Our target is the bleomycin resistance protein from Alphaproteobacteria.

Here is its sequence: MPDDVEPEAVAARLTAAHPQLFTTDMTRSCTFFTQQLGFSIGFLHGDPPFYGQVTRDGICLNLRHVDAMPFTGNIRETDHLLSAYVVVSDVEALYAECRARGAGLHQPLTTQPWDTRDFVVRDPDGNLILFASG

And here is the starting nanobody, numbered sequentially along the chain: QVQLVESGGGLVQPGGSLRLSCAASGFTIDDYIMNWYRQVPGQGLEWVTSISSDGSTNYADSVKGRFTVSRDNPKSTVSLQMNSLKPEDTGVYYCMAVKLYRPHNKHWGQGTQVTVSS

Co-folded model of the target and the binder:
Amino acid sequence: MPDDVEPEAVAARLTAAHPQLFTTDMTRSCTFFTQQLGFSIGFLHGDPPFYGQVTRDGICLNLRHVDAMPFTGNIRETDHLLSAYVVVSDVEALYAECRARGAGLHQPLTTQPWDTRDFVVRDPDGNLILFASG
Amino acid sequence: QVQLVESGGGLVQPGGSLRLSCAASGFTIDDYIMNWYRQVPGQGLEWVTSISSDGSTNYADSVKGRFTVSRDNPKSTVSLQMNSLKPEDTGVYYCMAVKLYRPHNKHWGQGTQVTVSS
Repeated sequence: MPDDVEPEAVAARLTAAHPQLFTTDMTRSCTFFTQQLGFSIGFLHGDPPFYGQVTRDGICLNLRHVDAMPFTGNIRETDHLLSAYVVVSDVEALYAECRARGAGLHQPLTTQPWDTRDFVVRDPDGNLILFASG
Repeated sequence: QVQLVESGGGLVQPGGSLRLSCAASGFTIDDYIMNWYRQVPGQGLEWVTSISSDGSTNYADSVKGRFTVSRDNPKSTVSLQMNSLKPEDTGVYYCMAVKLYRPHNKHWGQGTQVTVSS
């Protein structure tokens, strides 16, 4: 018969997720995230760079160069296809900051029926990034 | 066990030069992208440069042509040669190592102070 106390197992925990965004122009993408969304470069790889990361407040978004975006037309815009969903401690303050920096919007700051507030920015490659209250 | 230690910071006059070093222990840097950041007073943490395992380099626009990053894998060190220093280069400089394709695992140094006094 099993009679031993099993060692207390530490359950596996997921600790981070890093969305990977595609871009046809790494410099333009990095400029957008740093200047319009207040991110910093995490790193760049390659010459010219073809892989990199932008970071802010511990949130990481990876950037991968592609020769052509794998989407045809404007389906991300018309169908509201998000590349990332980011939860924010003070979404109103972030919205004001992004507006002051000139970020392009897909959706202005809106109170949703489920009582969250969110807005969606559009990067130069058509990636949609949602920022929402916690 | 894993550690990055920066050195070579100090006080210099505008137009001067400094060479920073970052020494790794507890791991080898061969497969890492090595990075320099700086914390400038009154600003957030600013990326300065990356040097990849294949030797490719990338620089922030504010330092291109003045700073040169290099790596010595056998010695597990990365260097930052900083020339034509300006007061706006003042800050605490940090070394960071991240593995290509596993960018969640970042190792940071403790920083070294660079002061460019006009």

Everything we say about structures and binding comes from computed predictions, and none of it is measured.

## Trial 1: Position 52

After S52L, the binder is predicted to show a large loss in affinity relative to the baseline, our best design so far. The binder's Ser52, in CDR2, lies against the target's His45 and hydrogen-bonds to it. With leucine there, the prediction finds no convincing way to dock the two proteins. Leucine is larger and has no hydroxyl, so we can infer a lost bond, crowding, or both. We keep the starting design.

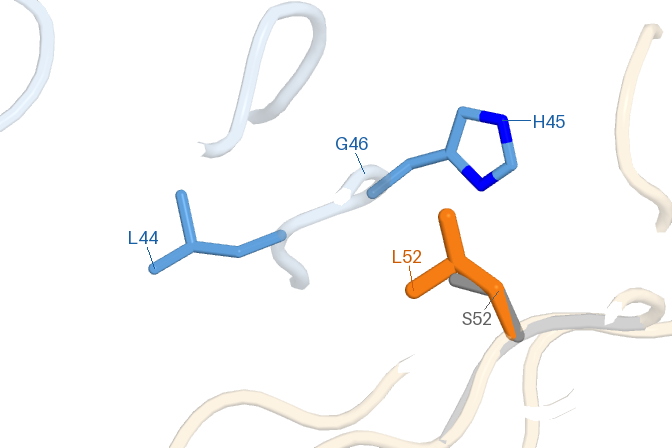
S52L is overlaid on the earlier design's pose, with the old side chain gray, the new one orange, and the target's Leu44, His45 and Gly46 blue. The close-ups each come from a single predicted structure, whose polar contacts are dashed; the discussion ignores those that don't recur across predictions.

## Trial 2: Positions 35 and 58

N35Y+N58Y is expected to lower affinity sharply. The binder's Asn35, in CDR1, only grazes the target's Gly42 and Phe43. Its Asn58, in CDR2, rests on the target's Leu44 and hydrogen-bonds to the Gly46 backbone. The variant has no reliable bound arrangement. Tyrosine rings may be too big this close to the target's main chain, but we can't say which swap is responsible. The baseline stands.

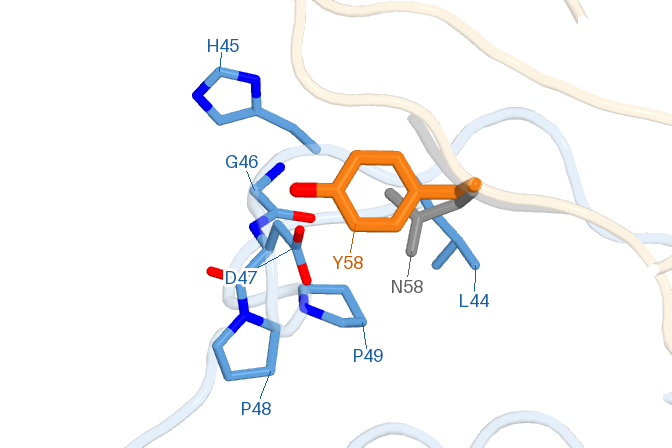
N58Y is overlaid on the earlier design's pose, beside target residues Leu44 through Pro49.

## Trial 3: Positions 103 and 105

P103S+N105D, both in CDR3, makes the binder bind better in the model. The binder's Pro103 simply lies against the target's Phe43. Serine keeps that contact and adds hydrogen bonds to the target's His18 and Asn62. Position 105 has no lasting contact as either residue. Elsewhere, the binder's Ser52 gains a bond to the target's Gly46 backbone, and its His104 settles against the target's His18.

A small hydroxyl reaching polar partners is a plausible explanation, though the swaps aren't tested separately. We carry both forward as the new baseline.

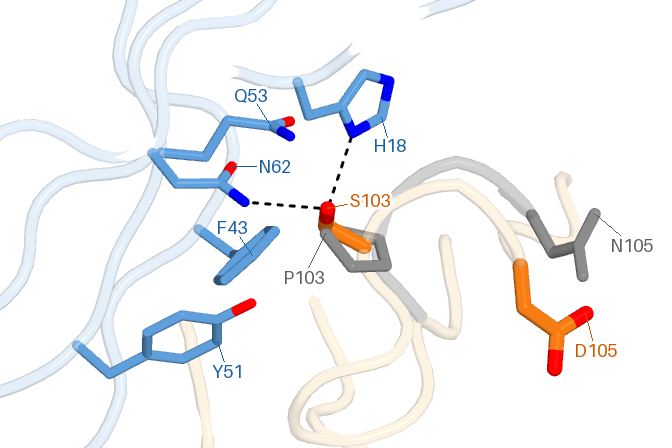
P103S and N105D are shown with the target's His18, Phe43, Tyr51, Gln53 and Asn62.

## Trial 4: Positions 53, 100, 103 and 104

Adding S53R+L100Y+S103T+H104F should make binding weaker, according to the prediction. The binder's Arg53, like the serine it replaces, just brushes the target's His45. Tyr100 keeps leucine's contacts with the target's His45 and Tyr51, and its backbone now hydrogen-bonds to Tyr51. Thr103 preserves serine's interactions and also reaches that tyrosine. Phe104 stays on the target's His18 and extends to Ala16.

So contacts are gained, and they don't explain the decline. We leave all four swaps behind.

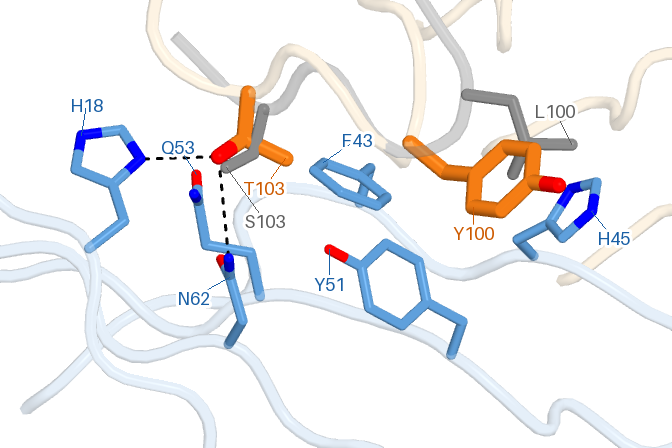
S103T and L100Y are shown with the target's His18, Phe43, His45, Tyr51, Gln53 and Asn62.

## Trial 5: Positions 33 and 58

If you make I33R+N58A, predicted binding goes down steeply. In the baseline, the binder's Ile33, in CDR1, covers the target's Phe43 and His45. Its Asn58 touches the target's Leu44 and Pro49 while bonding to the Gly46 backbone. The variant doesn't dock convincingly. Arginine brings a charge to a ring-lined patch and alanine removes a hydrogen-bonding amide, so either could be at fault. We keep neither.

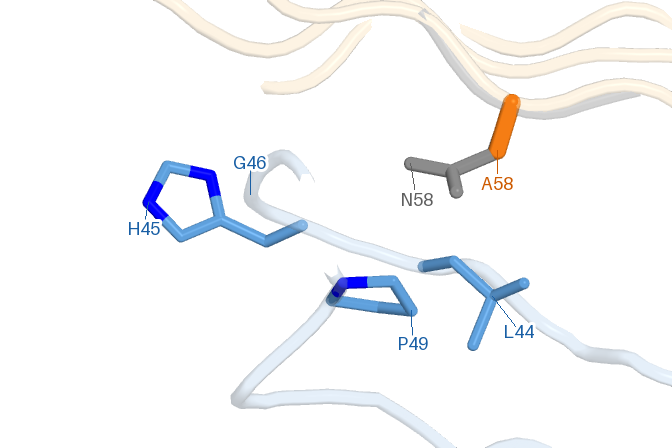
N58A is overlaid on the earlier design's pose, near the target's Leu44, His45, Gly46 and Pro49.

## Trial 6: Positions 50 and 104

After S50Y+H104M, the binder is predicted to lose much of the baseline's affinity. The binder's Ser50, in CDR2, sits against the target's Leu44 and hydrogen-bonds to its backbone, while His104 leans on the target's His18. No trustworthy complex emerges for the variant. A serine that close to the main chain probably leaves little room for tyrosine, though we can't clear methionine of blame. The baseline is unchanged.

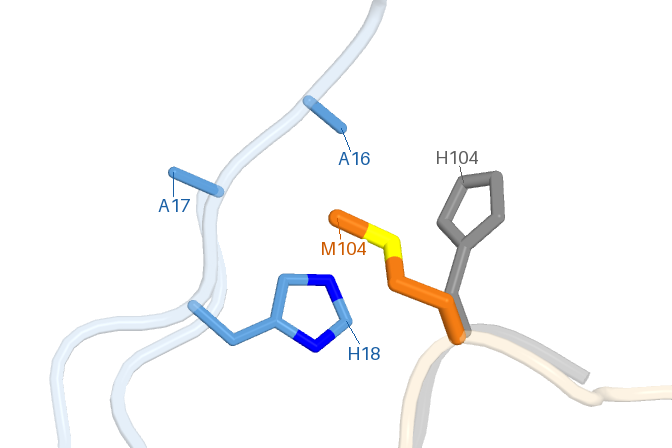
H104M is shown beside the target's Ala16, Ala17 and His18.

## Trial 7: Positions 52 and 104

S52L+H104Y is expected to lower affinity a great deal. The binder's Ser52 now bonds to both the target's His45 and the Gly46 backbone, and a leucine side chain can do neither. Tyrosine replaces the binder histidine that rests on the target's His18. The binding geometry becomes uncertain, as it does in trial 1, so leucine may be explanation enough and we learn little about tyrosine. Both are dropped.

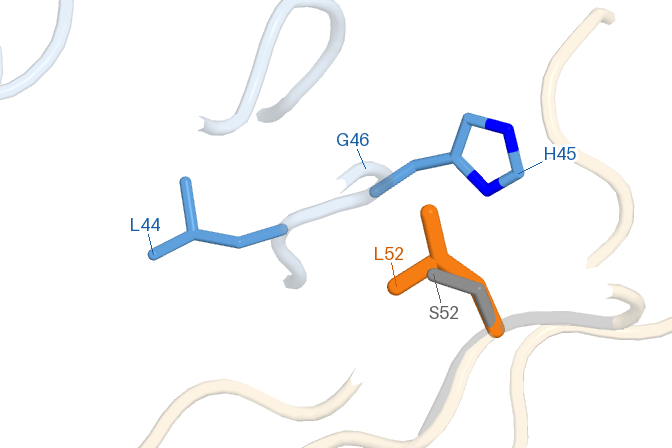
S52L is overlaid on the earlier design's pose, next to the target's Leu44, His45 and Gly46.

## Trial 8: Position 52

S52L on its own makes the current baseline bind far worse in the model. The binder again gives up the hydroxyl facing the target's His45 and Gly46, and again has no dependable placement. This isolates the leucine, and shows that the CDR3 swaps from trial 3 don't make up for it. Serine stays.

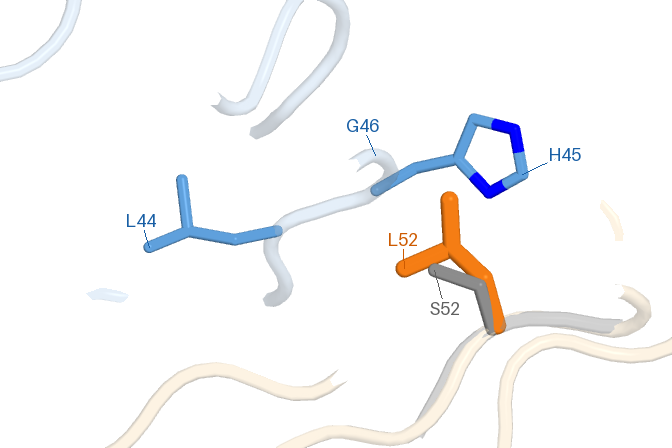
S52L is superimposed on the earlier design's pose, with target residues Leu44 through Gly46.

## Trial 9: Positions 35, 50, 53 and 56

Adding N35F+S50A+S53Y+S56N should make predicted binding much weaker. Alanine removes the binder's Ser50 hydroxyl, which faces the target's Leu44 backbone. Rings arrive at binder positions 35 and 53, which only skim the target, and asparagine enlarges position 56 beside the target's Gly46. The prediction can't settle on a complex. Lost bonding and added bulk are both reasonable suspects, and we can't separate them. We stay with the baseline.

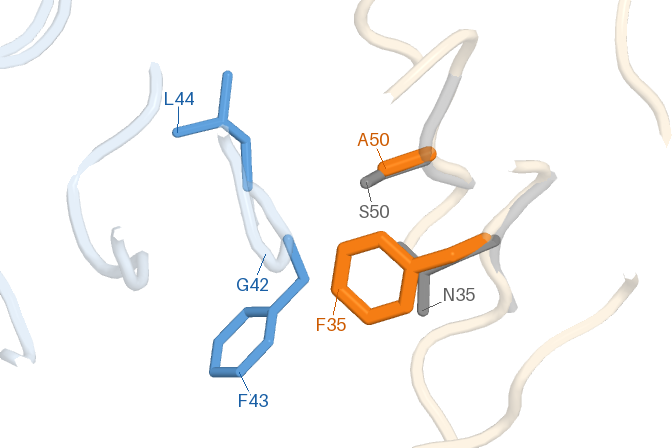
S50A and N35F are overlaid on the earlier design's pose, near the target's Gly42, Phe43 and Leu44.

## Trial 10: Positions 100, 101, 103 and 104

If you make L100P+Y101G+S103F+H104V, computed binding falls a long way. In the baseline's CDR3, Leu100 meets the target's His45 and Tyr51, Tyr101 also meets Tyr51, and His104 meets His18. Glycine strips away the Tyr101 ring, and phenylalanine can't make Ser103's hydrogen bonds to the target's His18 and Asn62. Proline and glycine may also reshape the loop. We get no credible docking and no single culprit, so the set is discarded.

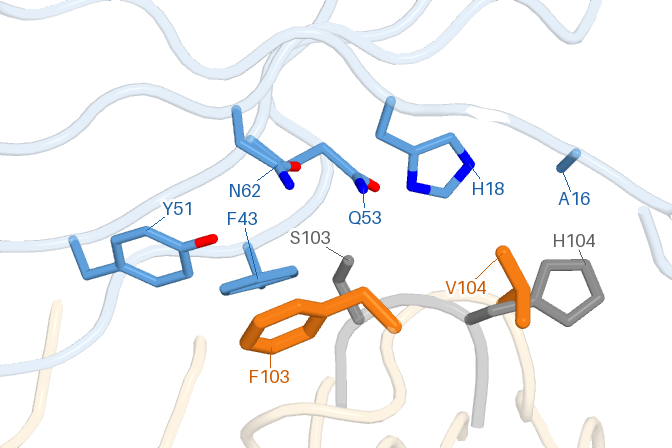
S103F and H104V are shown with the target's Ala16, His18, Phe43, Tyr51, Gln53 and Asn62.

## Trial 11: Positions 98 and 106

After V98F+K106H, the binder is predicted to show a large drop in affinity. In CDR3, the binder's Val98 nestles against the target's Phe43, and its Lys106 hydrogen-bonds to the target's Gln53. The variant has no well-defined position on the target. Phenylalanine might overfill valine's space, or histidine might lack lysine's reach. We retain valine and lysine.

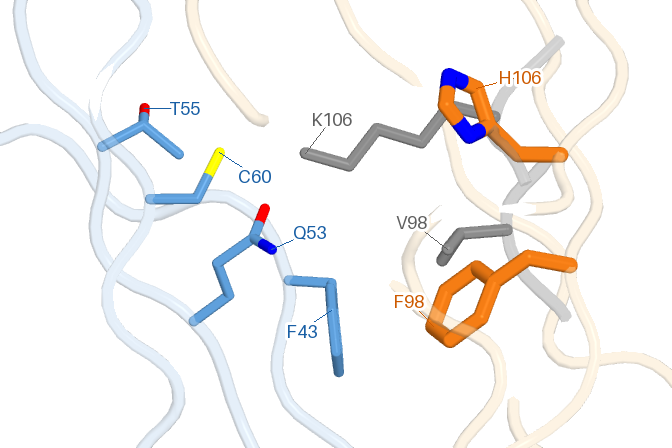
K106H and V98F are shown with the target's Phe43, Gln53, Thr55 and Cys60.

## Trial 12: Position 102

R102L is expected to leave affinity about where it is. The binder's Arg102, in CDR3, only grazes the target's Tyr51, and leucine makes no consistent contact. Elsewhere, the binder's Ser103 gains a bond to the target's Gln53, while Ser52 loses its bond to the target's Gly46 and His104 leaves the target's His18. We can infer that this arginine contributes little. With no clear gain, the baseline stays.

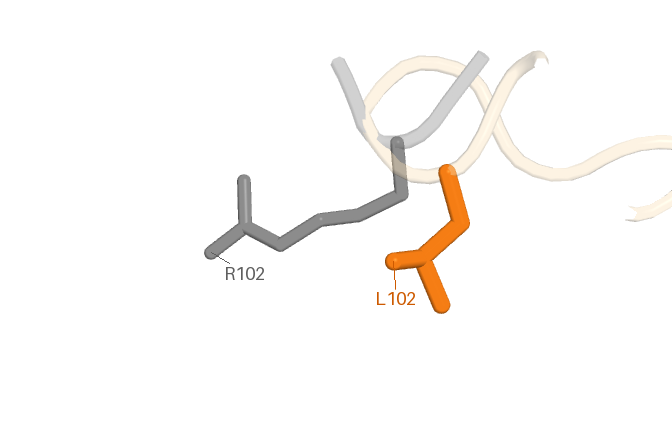
R102L is shown with no target residue close enough to be drawn.

## Trial 13: Position 56

S56A makes the binder bind better, by prediction. In the baseline, the binder's Ser56, in CDR2, touches the target's Gly46 without a hydrogen bond. Alanine touches both Gly46 and Asp47, and the binder's Ile33 now reaches the target's Tyr51 too. The hydroxyl seems dispensable here, and a methyl group may sit a little more snugly against this target loop. This is our new baseline.

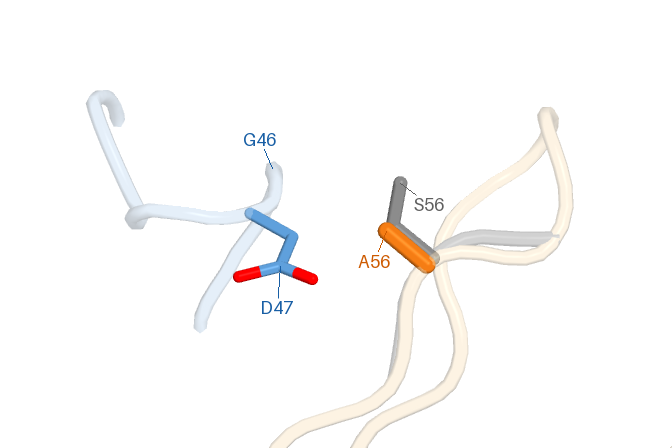
S56A is shown beside the target's Gly46 and Asp47.

## Trial 14: Positions 52 and 58

Adding S52E+N58W should, in the model, make binding far weaker. The binder's Ser52 and Asn58 both hydrogen-bond to the target's Gly46 backbone, and they lie against its His45 and Leu44, respectively. The variant finds no convincing fit. Glutamate is long and charged and tryptophan is very bulky, so either plausibly disrupts this close approach. We keep the baseline.

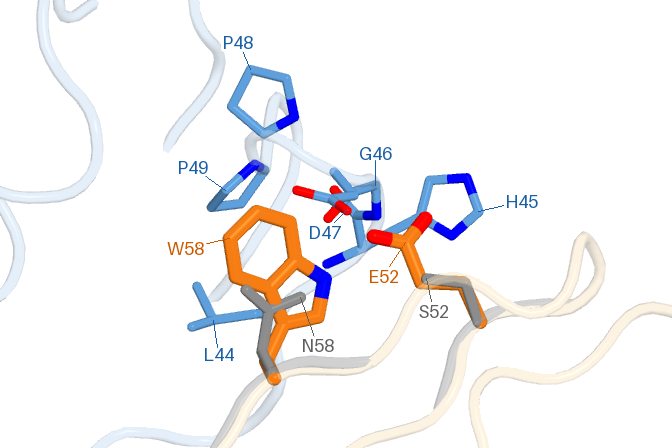
N58W and S52E are overlaid on the earlier design's pose, along target residues Leu44 through Pro49.

## Trial 15: Position 33

If you make I33V, predicted binding goes down. The binder's Ile33 spans the target's Phe43, His45 and Tyr51, whereas valine, one carbon smaller, reaches only His45. In this setting, the shorter side chain probably leaves some aromatic surface uncovered. Isoleucine stays in the baseline.

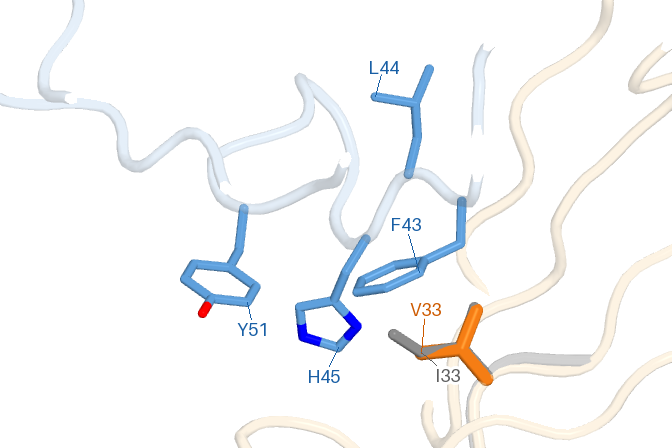
I33V is shown with the target's Phe43, Leu44, His45 and Tyr51.

## Trial 16: Positions 33, 53, 56 and 100

After I33V+S53G+A56S+L100P, the binder is predicted to gain affinity over the baseline. Its Val33 again reaches only the target's His45, but Pro100 lies on the target's Phe43 and His45, where leucine lay on His45 and Tyr51. The binder's Gly53 gives up a faint contact with His45, and the restored Ser56 keeps alanine's contacts with the target's Gly46 and Asp47. The binder's Ser52 still bonds to His45 but no longer presses against it, and His104 leaves the target's His18.

Proline may cover the part of Phe43 that valine vacates, which would reconcile this result with trial 15. That is an inference, since no swap here can be credited alone. We carry all four forward.

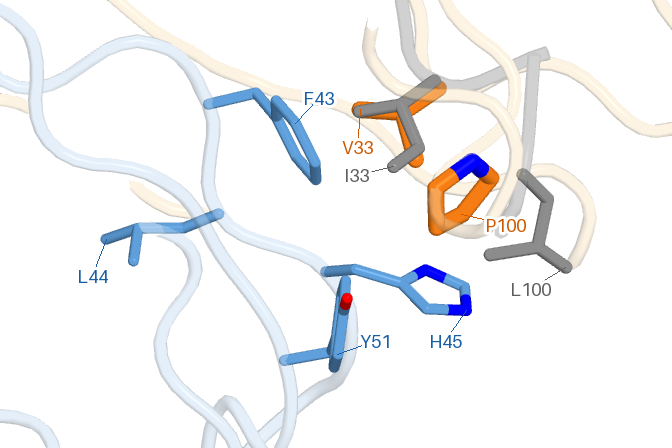
I33V and L100P are shown with the target's Phe43, Leu44, His45 and Tyr51.

## What the target wants

The design from trial 16 is our overall best. It differs from the start by I33V+S53G+L100P+P103S+N105D, and is predicted to bind far better, with a confidently modelled interface.

Here is its sequence: QVQLVESGGGLVQPGGSLRLSCAASGFTIDDYVMNWYRQVPGQGLEWVTSISGDGSTNYADSVKGRFTVSRDNPKSTVSLQMNSLKPEDTGVYYCMAVKPYRSHDKHWGQGTQVTVSS

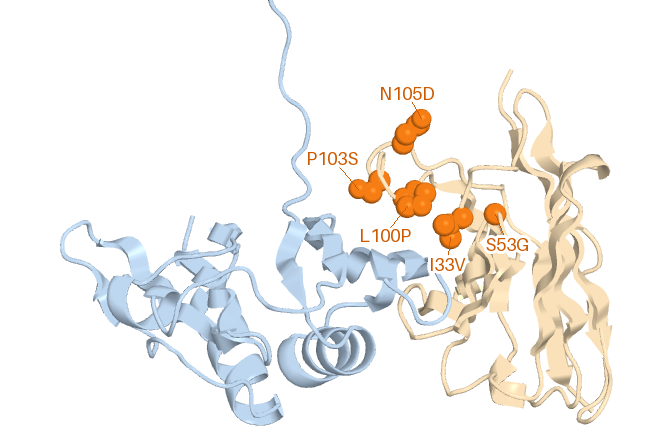
The whole final complex is shown with the target pale blue, the binder pale orange, and side chains that differ from the start as orange spheres.

The predictions favor small polar residues along the target's Leu44 to Gly46 stretch. The binder's Ser50 and Asn58 bond to the backbone there, and Ser52 bonds to both His45 and Gly46. The evidence is strongest for Ser52, the only one of these changed alone. Binder position 56 works with serine or alanine. The framework's Tyr37 and Trp47, never varied, hold the target's Gly42, Ile41 and Leu44.

Over the target's Phe43 and His45, the predictions favor compact nonpolar side chains at binder positions 33, 98 and 100, best chosen together. Around that patch, the binder's Tyr101 meets the target's Tyr51, Ser103 offers a hydroxyl to His18 and Asn62, and Lys106 reaches Gln53.

The predictions argue against leucine at binder position 52 and against shortening position 33 on its own. More tentatively, because those swaps come in groups, they argue against bulky rings at binder positions 35, 50, 58 and 98, and against charges at 33 and 52.